Interviewer: The target is a DUF1285 domain-containing protein: MNQVDALKRLYDQLEGRRAYPVEQWDPPFCGDMDIRIDGDGRWWYRENPIDRPELVRLFAAILKREGHDYMLVTPVEKVRIQVKDVPFVFTRYRILEDQGLTWLALETETGDNVVVSAEHPIELRQRAGESVELPYVEVRNNLWGVPGRALYYRLIEECLVERALPGQGLVWGVQSGGEFYPLSRQVSSG

The starting nanobody, numbered sequentially, is: QVQLQESGGGLVQAGDSLRLSCAASGRTLSTYAMGWFRQAPGKEREFVAASTWLTDYADSVKGRFTISRNNAKNTVYLQMNSLKPEDTAVYYCVATRHPLLSLFGGEEDYDYWGQGTQVTVSS

Designer: All structures and binding outcomes here are computed predictions, and none has been measured.

Interviewer: What does T31->N do in the binder's CDR1?

Designer: It is predicted to be harmless. Asparagine rests against the target's V76 just as threonine does, so either small polar residue seems acceptable. The starting design remains the baseline.

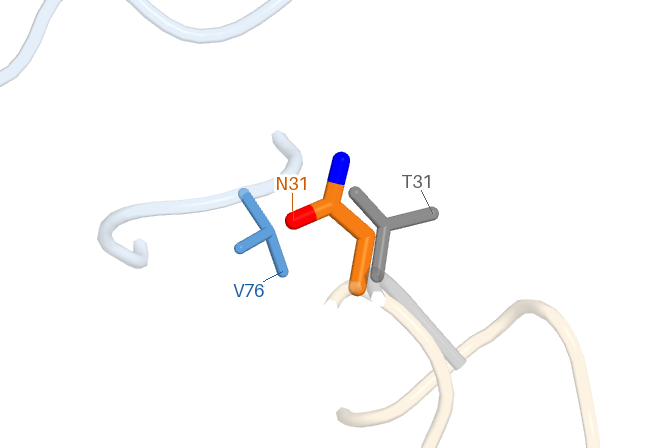
T31->N beside V76, with the old side chain gray, the new one orange and target residues blue. The close-ups each come from a single predicted structure, whose polar contacts are dashed; only those that persist from model to model count as bonds in the text.

Interviewer: And R97->E/L100->R in CDR3?

Designer: Computed binding goes down sharply, and the mutant cannot be placed reliably. The binder's R97 only grazes target E77, whereas L100 nestles among M33, T74, E77 and V79. A charge probably suits that largely nonpolar site poorly, though either mutation could be responsible.

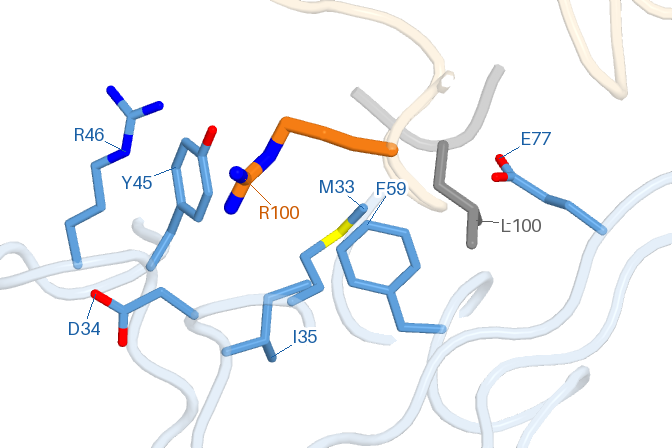
L100->R overlaid on the baseline pose, near target M33, I35, Y45, F59 and E77.

Interviewer: What about T31->L?

Designer: The predicted effect is negative. Leucine still touches target V76, so the contacts don't explain the decline.

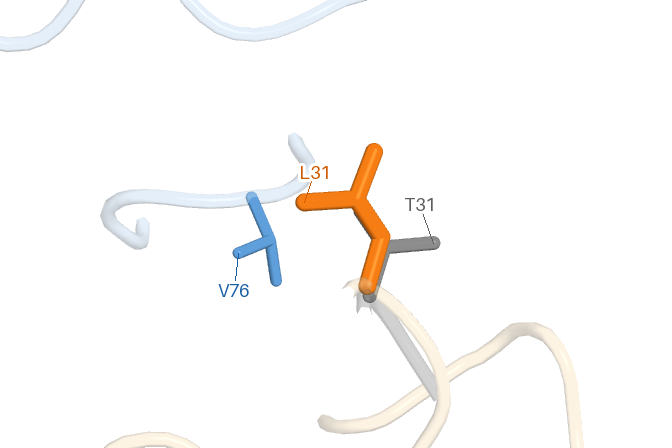
T31->L next to target V76.

Interviewer: How does L101->I fare in CDR3?

Designer: About level by the score, so the baseline stays. Isoleucine keeps target M33 but loses Y45, while the binder's F104 gains M33, perhaps compensating.

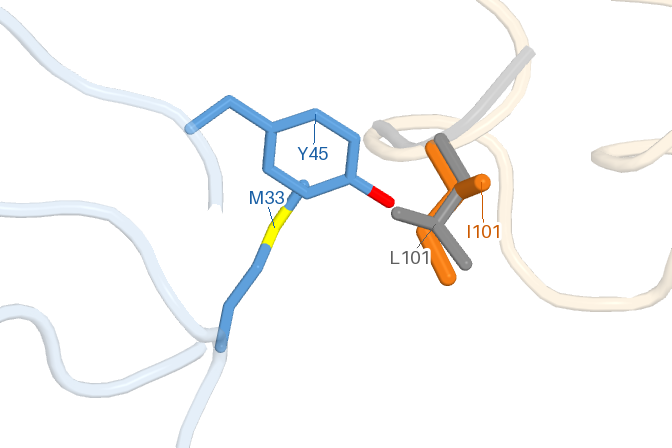
L101->I with target M33 and Y45.

Interviewer: What happens with H98->S, in the same loop?

Designer: Computed binding goes up, and this becomes the baseline. Histidine hardly reaches target E77, but serine hydrogen-bonds to it. A small hydroxyl appears to suit that acidic residue, even though the backbone of the binder's L100 loses its own bond to E77.

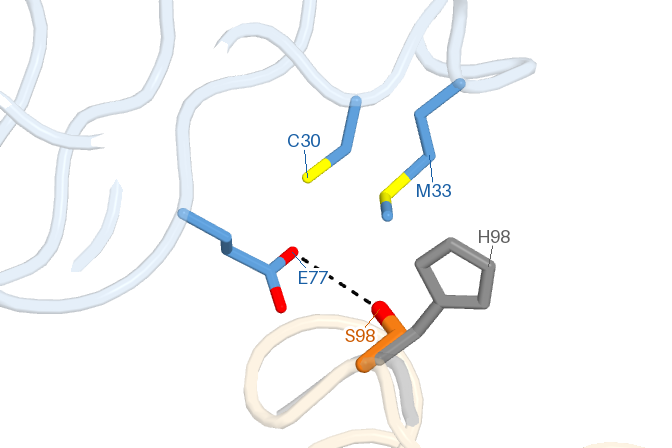
H98->S with target C30, M33 and E77.

Interviewer: And F104->G, further along CDR3?

Designer: The mutant is far less likely to bind, by the model, and has no dependable pose. The phenylalanine lies against target Y45, I50, L55 and F59. Glycine leaves nothing to cover that hydrophobic patch and may also loosen the loop.

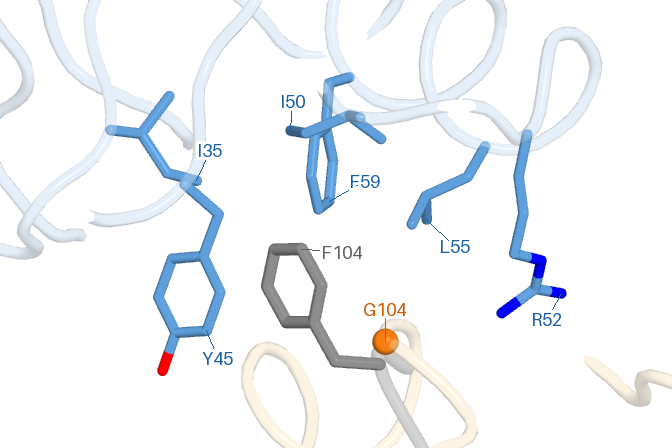
F104->G among target I35, Y45, I50, L55 and F59.

Interviewer: What does its neighbor do with L103->F?

Designer: The predicted effect is neutral, and leucine stays. Both side chains meet the target's helical L55 and L58, with a backbone hydrogen bond to R52, so there seems to be room for a ring. Extra contacts elsewhere, including binder L54 with target Y20, bring no clear gain.

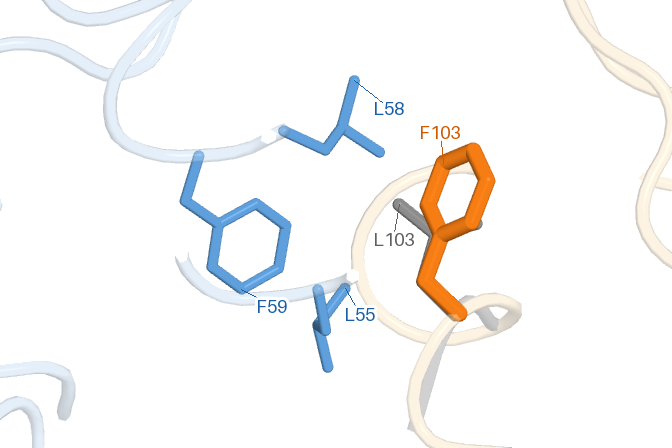
L103->F against target L55, L58 and F59.

Interviewer: And L103->S?

Designer: It is far inferior by the score. The backbone bond to target R52 survives, but serine touches F59 instead of L55 and L58. Since leucine and phenylalanine both serve, the position probably needs nonpolar bulk against that helix.

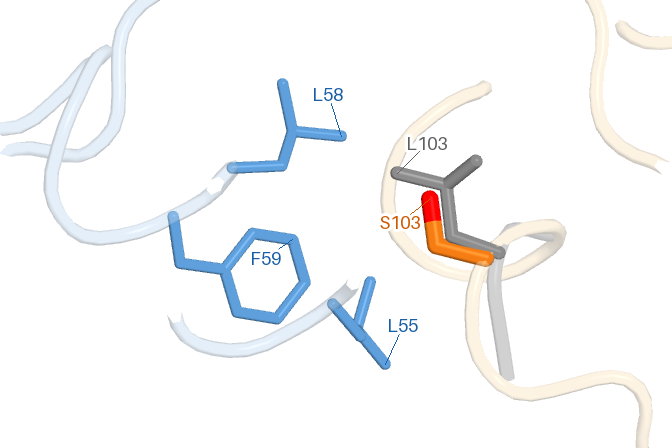
L103->S with target L55, L58 and F59.

Interviewer: What comes of L100->I/D109->E, both in CDR3?

Designer: The pair is predicted to be helpful and is carried forward. Isoleucine keeps leucine's partners, adds target F59 and L72, and restores the backbone bond to E77. E109 just brushes target Y45, where D109 had no stable contact, and binder L103 loses target L55. Fuller filling of the site around 100 is a plausible cause, but neither mutation is tested alone.

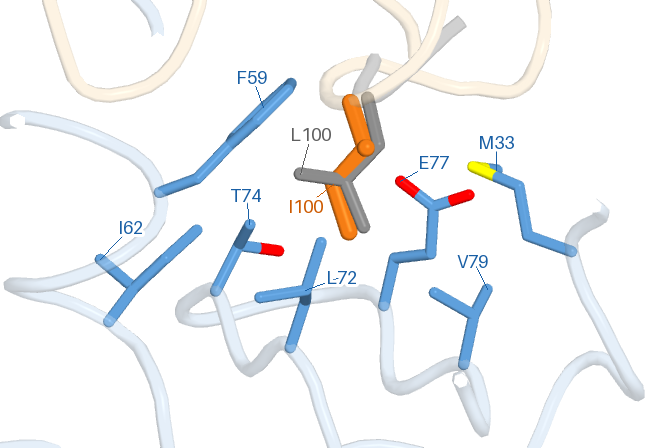
L100->I among target M33, F59, L72, T74, E77 and V79.

Interviewer: How about S98->L/F104->K?

Designer: The predicted effect is strongly negative, with no trustworthy pose. Leucine cannot make serine's hydrogen bond to target E77, and lysine puts a charge where the ring meets I35, Y45, I50, L55 and F59. Either could hurt.

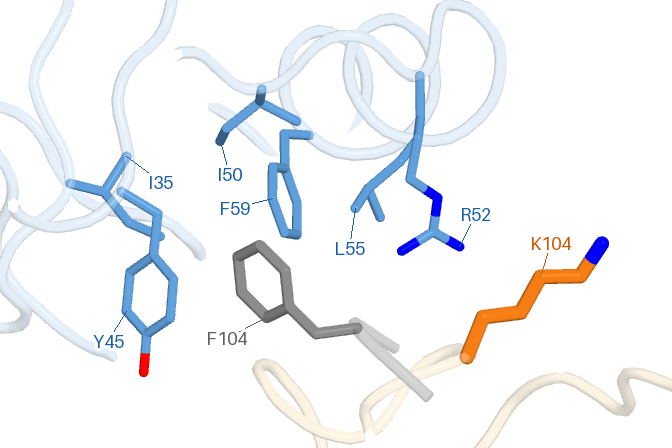
F104->K overlaid on the baseline pose, near target I35, Y45, I50, L55 and F59.

Interviewer: What does T31->N do on the current baseline?

Designer: Computed binding again holds steady. Contact with target V76 persists, and threonine is retained.

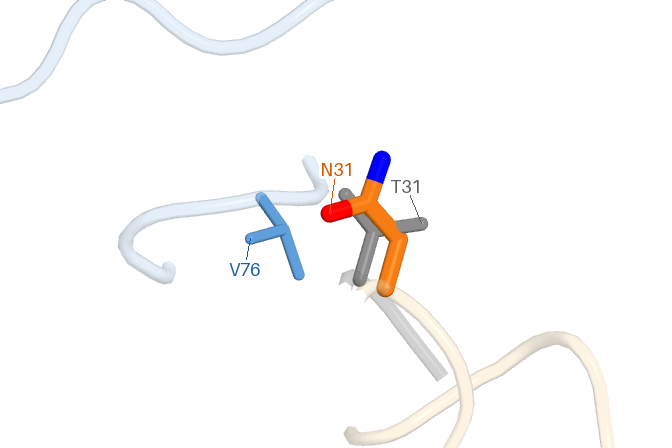
T31->N alongside target V76.

Interviewer: And F104->Y?

Designer: That is predicted to be harmful. Tyrosine keeps target Y45 and the backbone bond to R52 but loses I35, I50, L55 and F59. Its hydroxyl is probably unwelcome in that greasy patch. A new salt bridge from binder D56 to target R52 doesn't make up the loss.

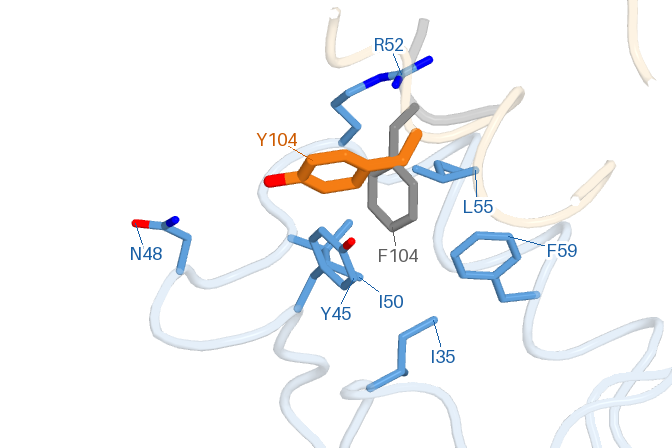
F104->Y with target I35, Y45, I50, R52, L55 and F59.

Interviewer: What about L103->P/F104->I?

Designer: Computed binding goes down steeply, and the pose is uncertain. In the baseline, L103 touches target L58 and F59 while F104 spans the adjoining patch. Proline may distort the loop, and isoleucine lacks the ring's reach, but their effects can't be separated.

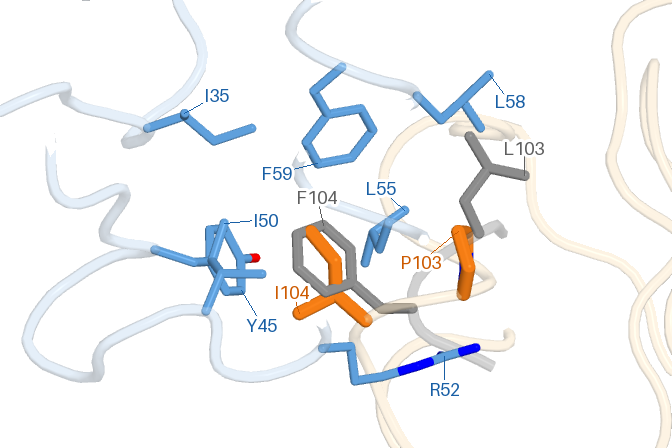
L103->P/F104->I near target I35, Y45, I50, L55, L58 and F59.

Interviewer: How does G105->R fare, also in CDR3?

Designer: It is superior by the score and becomes the baseline. Glycine has no lasting contact, whereas arginine lies against target R52. Binder L103 regains target L55, while F104 loses its backbone bond to R52. Arginines can stack despite their like charges, so the added packing may outweigh the repulsion.

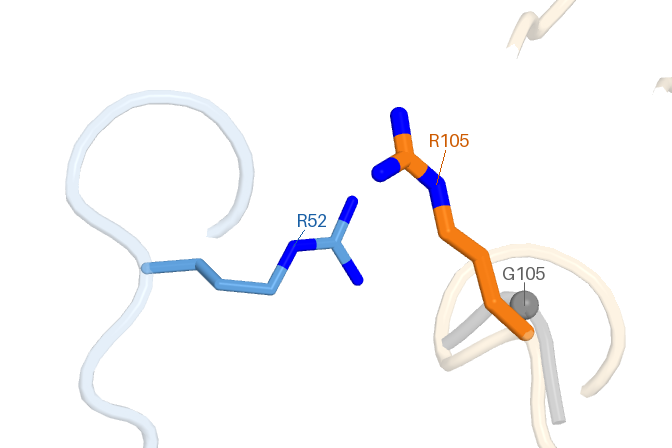
G105->R beside target R52.

Interviewer: And L54->I/P99->D, across CDR2 and CDR3?

Designer: Together they are predicted to be harmless, without displacing the baseline. I54 keeps target L58 and adds Y20, and binder W53 gains both. D99 trades proline's packing against target E77 for hydrogen bonds to T74 and, through the backbone, E77. An acid so near E77 might offset those gains.

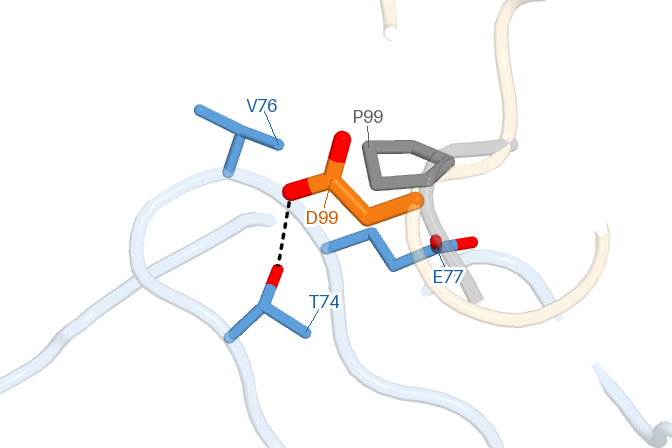
P99->D with target T74, V76 and E77.

Interviewer: What happens with I100->G?

Designer: The model makes it much less likely to bind. The backbone bond to target E77 remains, but all of isoleucine's packing disappears. Binder S98, L101 and F104 also lose target E77, Y45 and I35 respectively, despite new contacts from CDR2. This side chain seems to seat the surrounding loop.

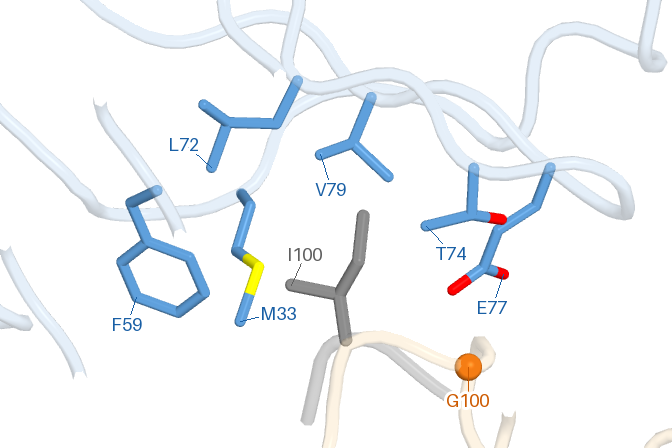
I100->G amid target M33, F59, L72, T74, E77 and V79.

Interviewer: And I100->H?

Designer: The predicted effect is heavily negative. Histidine hydrogen-bonds to target E77 and the backbone of L72 and still touches M33 and V79, but loses F59 and T74. Polar bonds apparently cannot replace a snug aliphatic fit here.

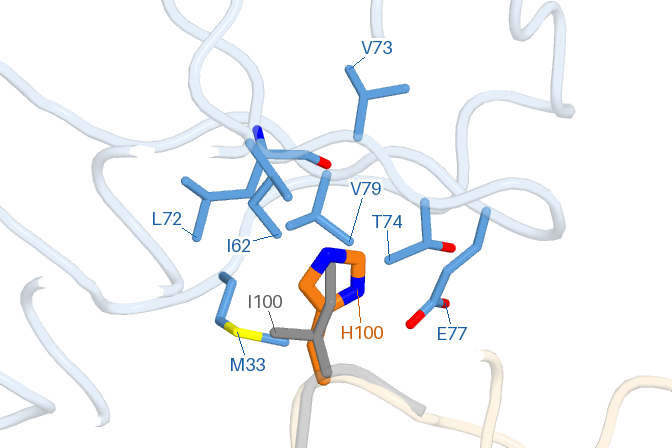
I100->H with target M33, L72, T74, E77 and V79.

Interviewer: What does F104->G do with R105 present?

Designer: It is again predicted to be very harmful, and no reliable pose emerges. The intervening gains evidently don't replace the ring's contacts with target I35, Y45, I50, L55 and F59.

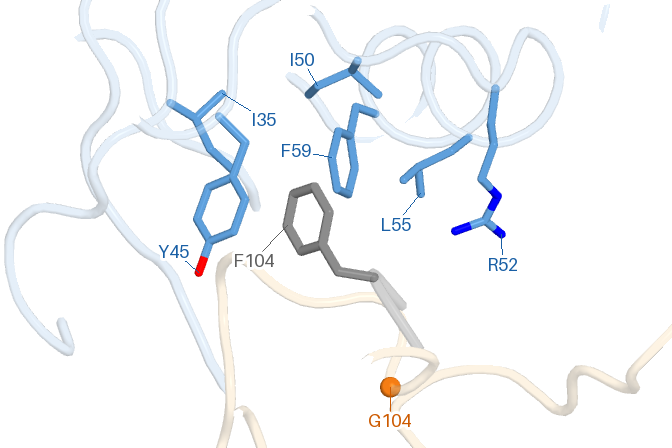
F104->G overlaid on the baseline pose, near target I35, Y45, I50, L55 and F59.

Interviewer: Which design comes out best overall?

Designer: The one carrying H98->S/L100->I/G105->R/D109->E. It is far superior to the start by the score, with a confidently predicted interface in which binder E109 hydrogen-bonds to target Y45.

Its sequence is: QVQLQESGGGLVQAGDSLRLSCAASGRTLSTYAMGWFRQAPGKEREFVAASTWLTDYADSVKGRFTISRNNAKNTVYLQMNSLKPEDTAVYYCVATRSPILSLFRGEEEYDYWGQGTQVTVSS

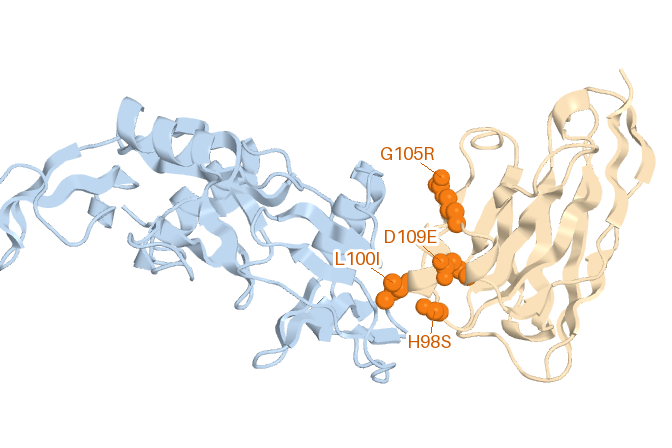
The final complex, with the target pale blue, the binder pale orange and side chains differing from the start as orange spheres.

Interviewer: So what does this target want from a binder?

Designer: The predictions favor a hydrophobic CDR3 core. Binder position 100 wants an aliphatic side chain, isoleucine in the best design, among target M33, F59, L72 and V79. Position 104 wants phenylalanine against I35, Y45, I50, L55 and F59. Position 103 takes leucine or phenylalanine along the target's helix, and 101 takes leucine or isoleucine beside M33.

Around that core, they favor serine at 98 to bond with target E77 and arginine at 105 against R52. The binder's W53, never mutated, supports the interface at target I62, T74 and P75, with L54 beside L58.

They argue against glycine or histidine at 100, glycine or tyrosine at 104, serine at 103 and leucine at 31. Charges at 100 or 104 also look unfavorable, though they appear only in double mutants. Extra hydrogen bonds do not rescue predicted binding when the core's nonpolar packing is lost.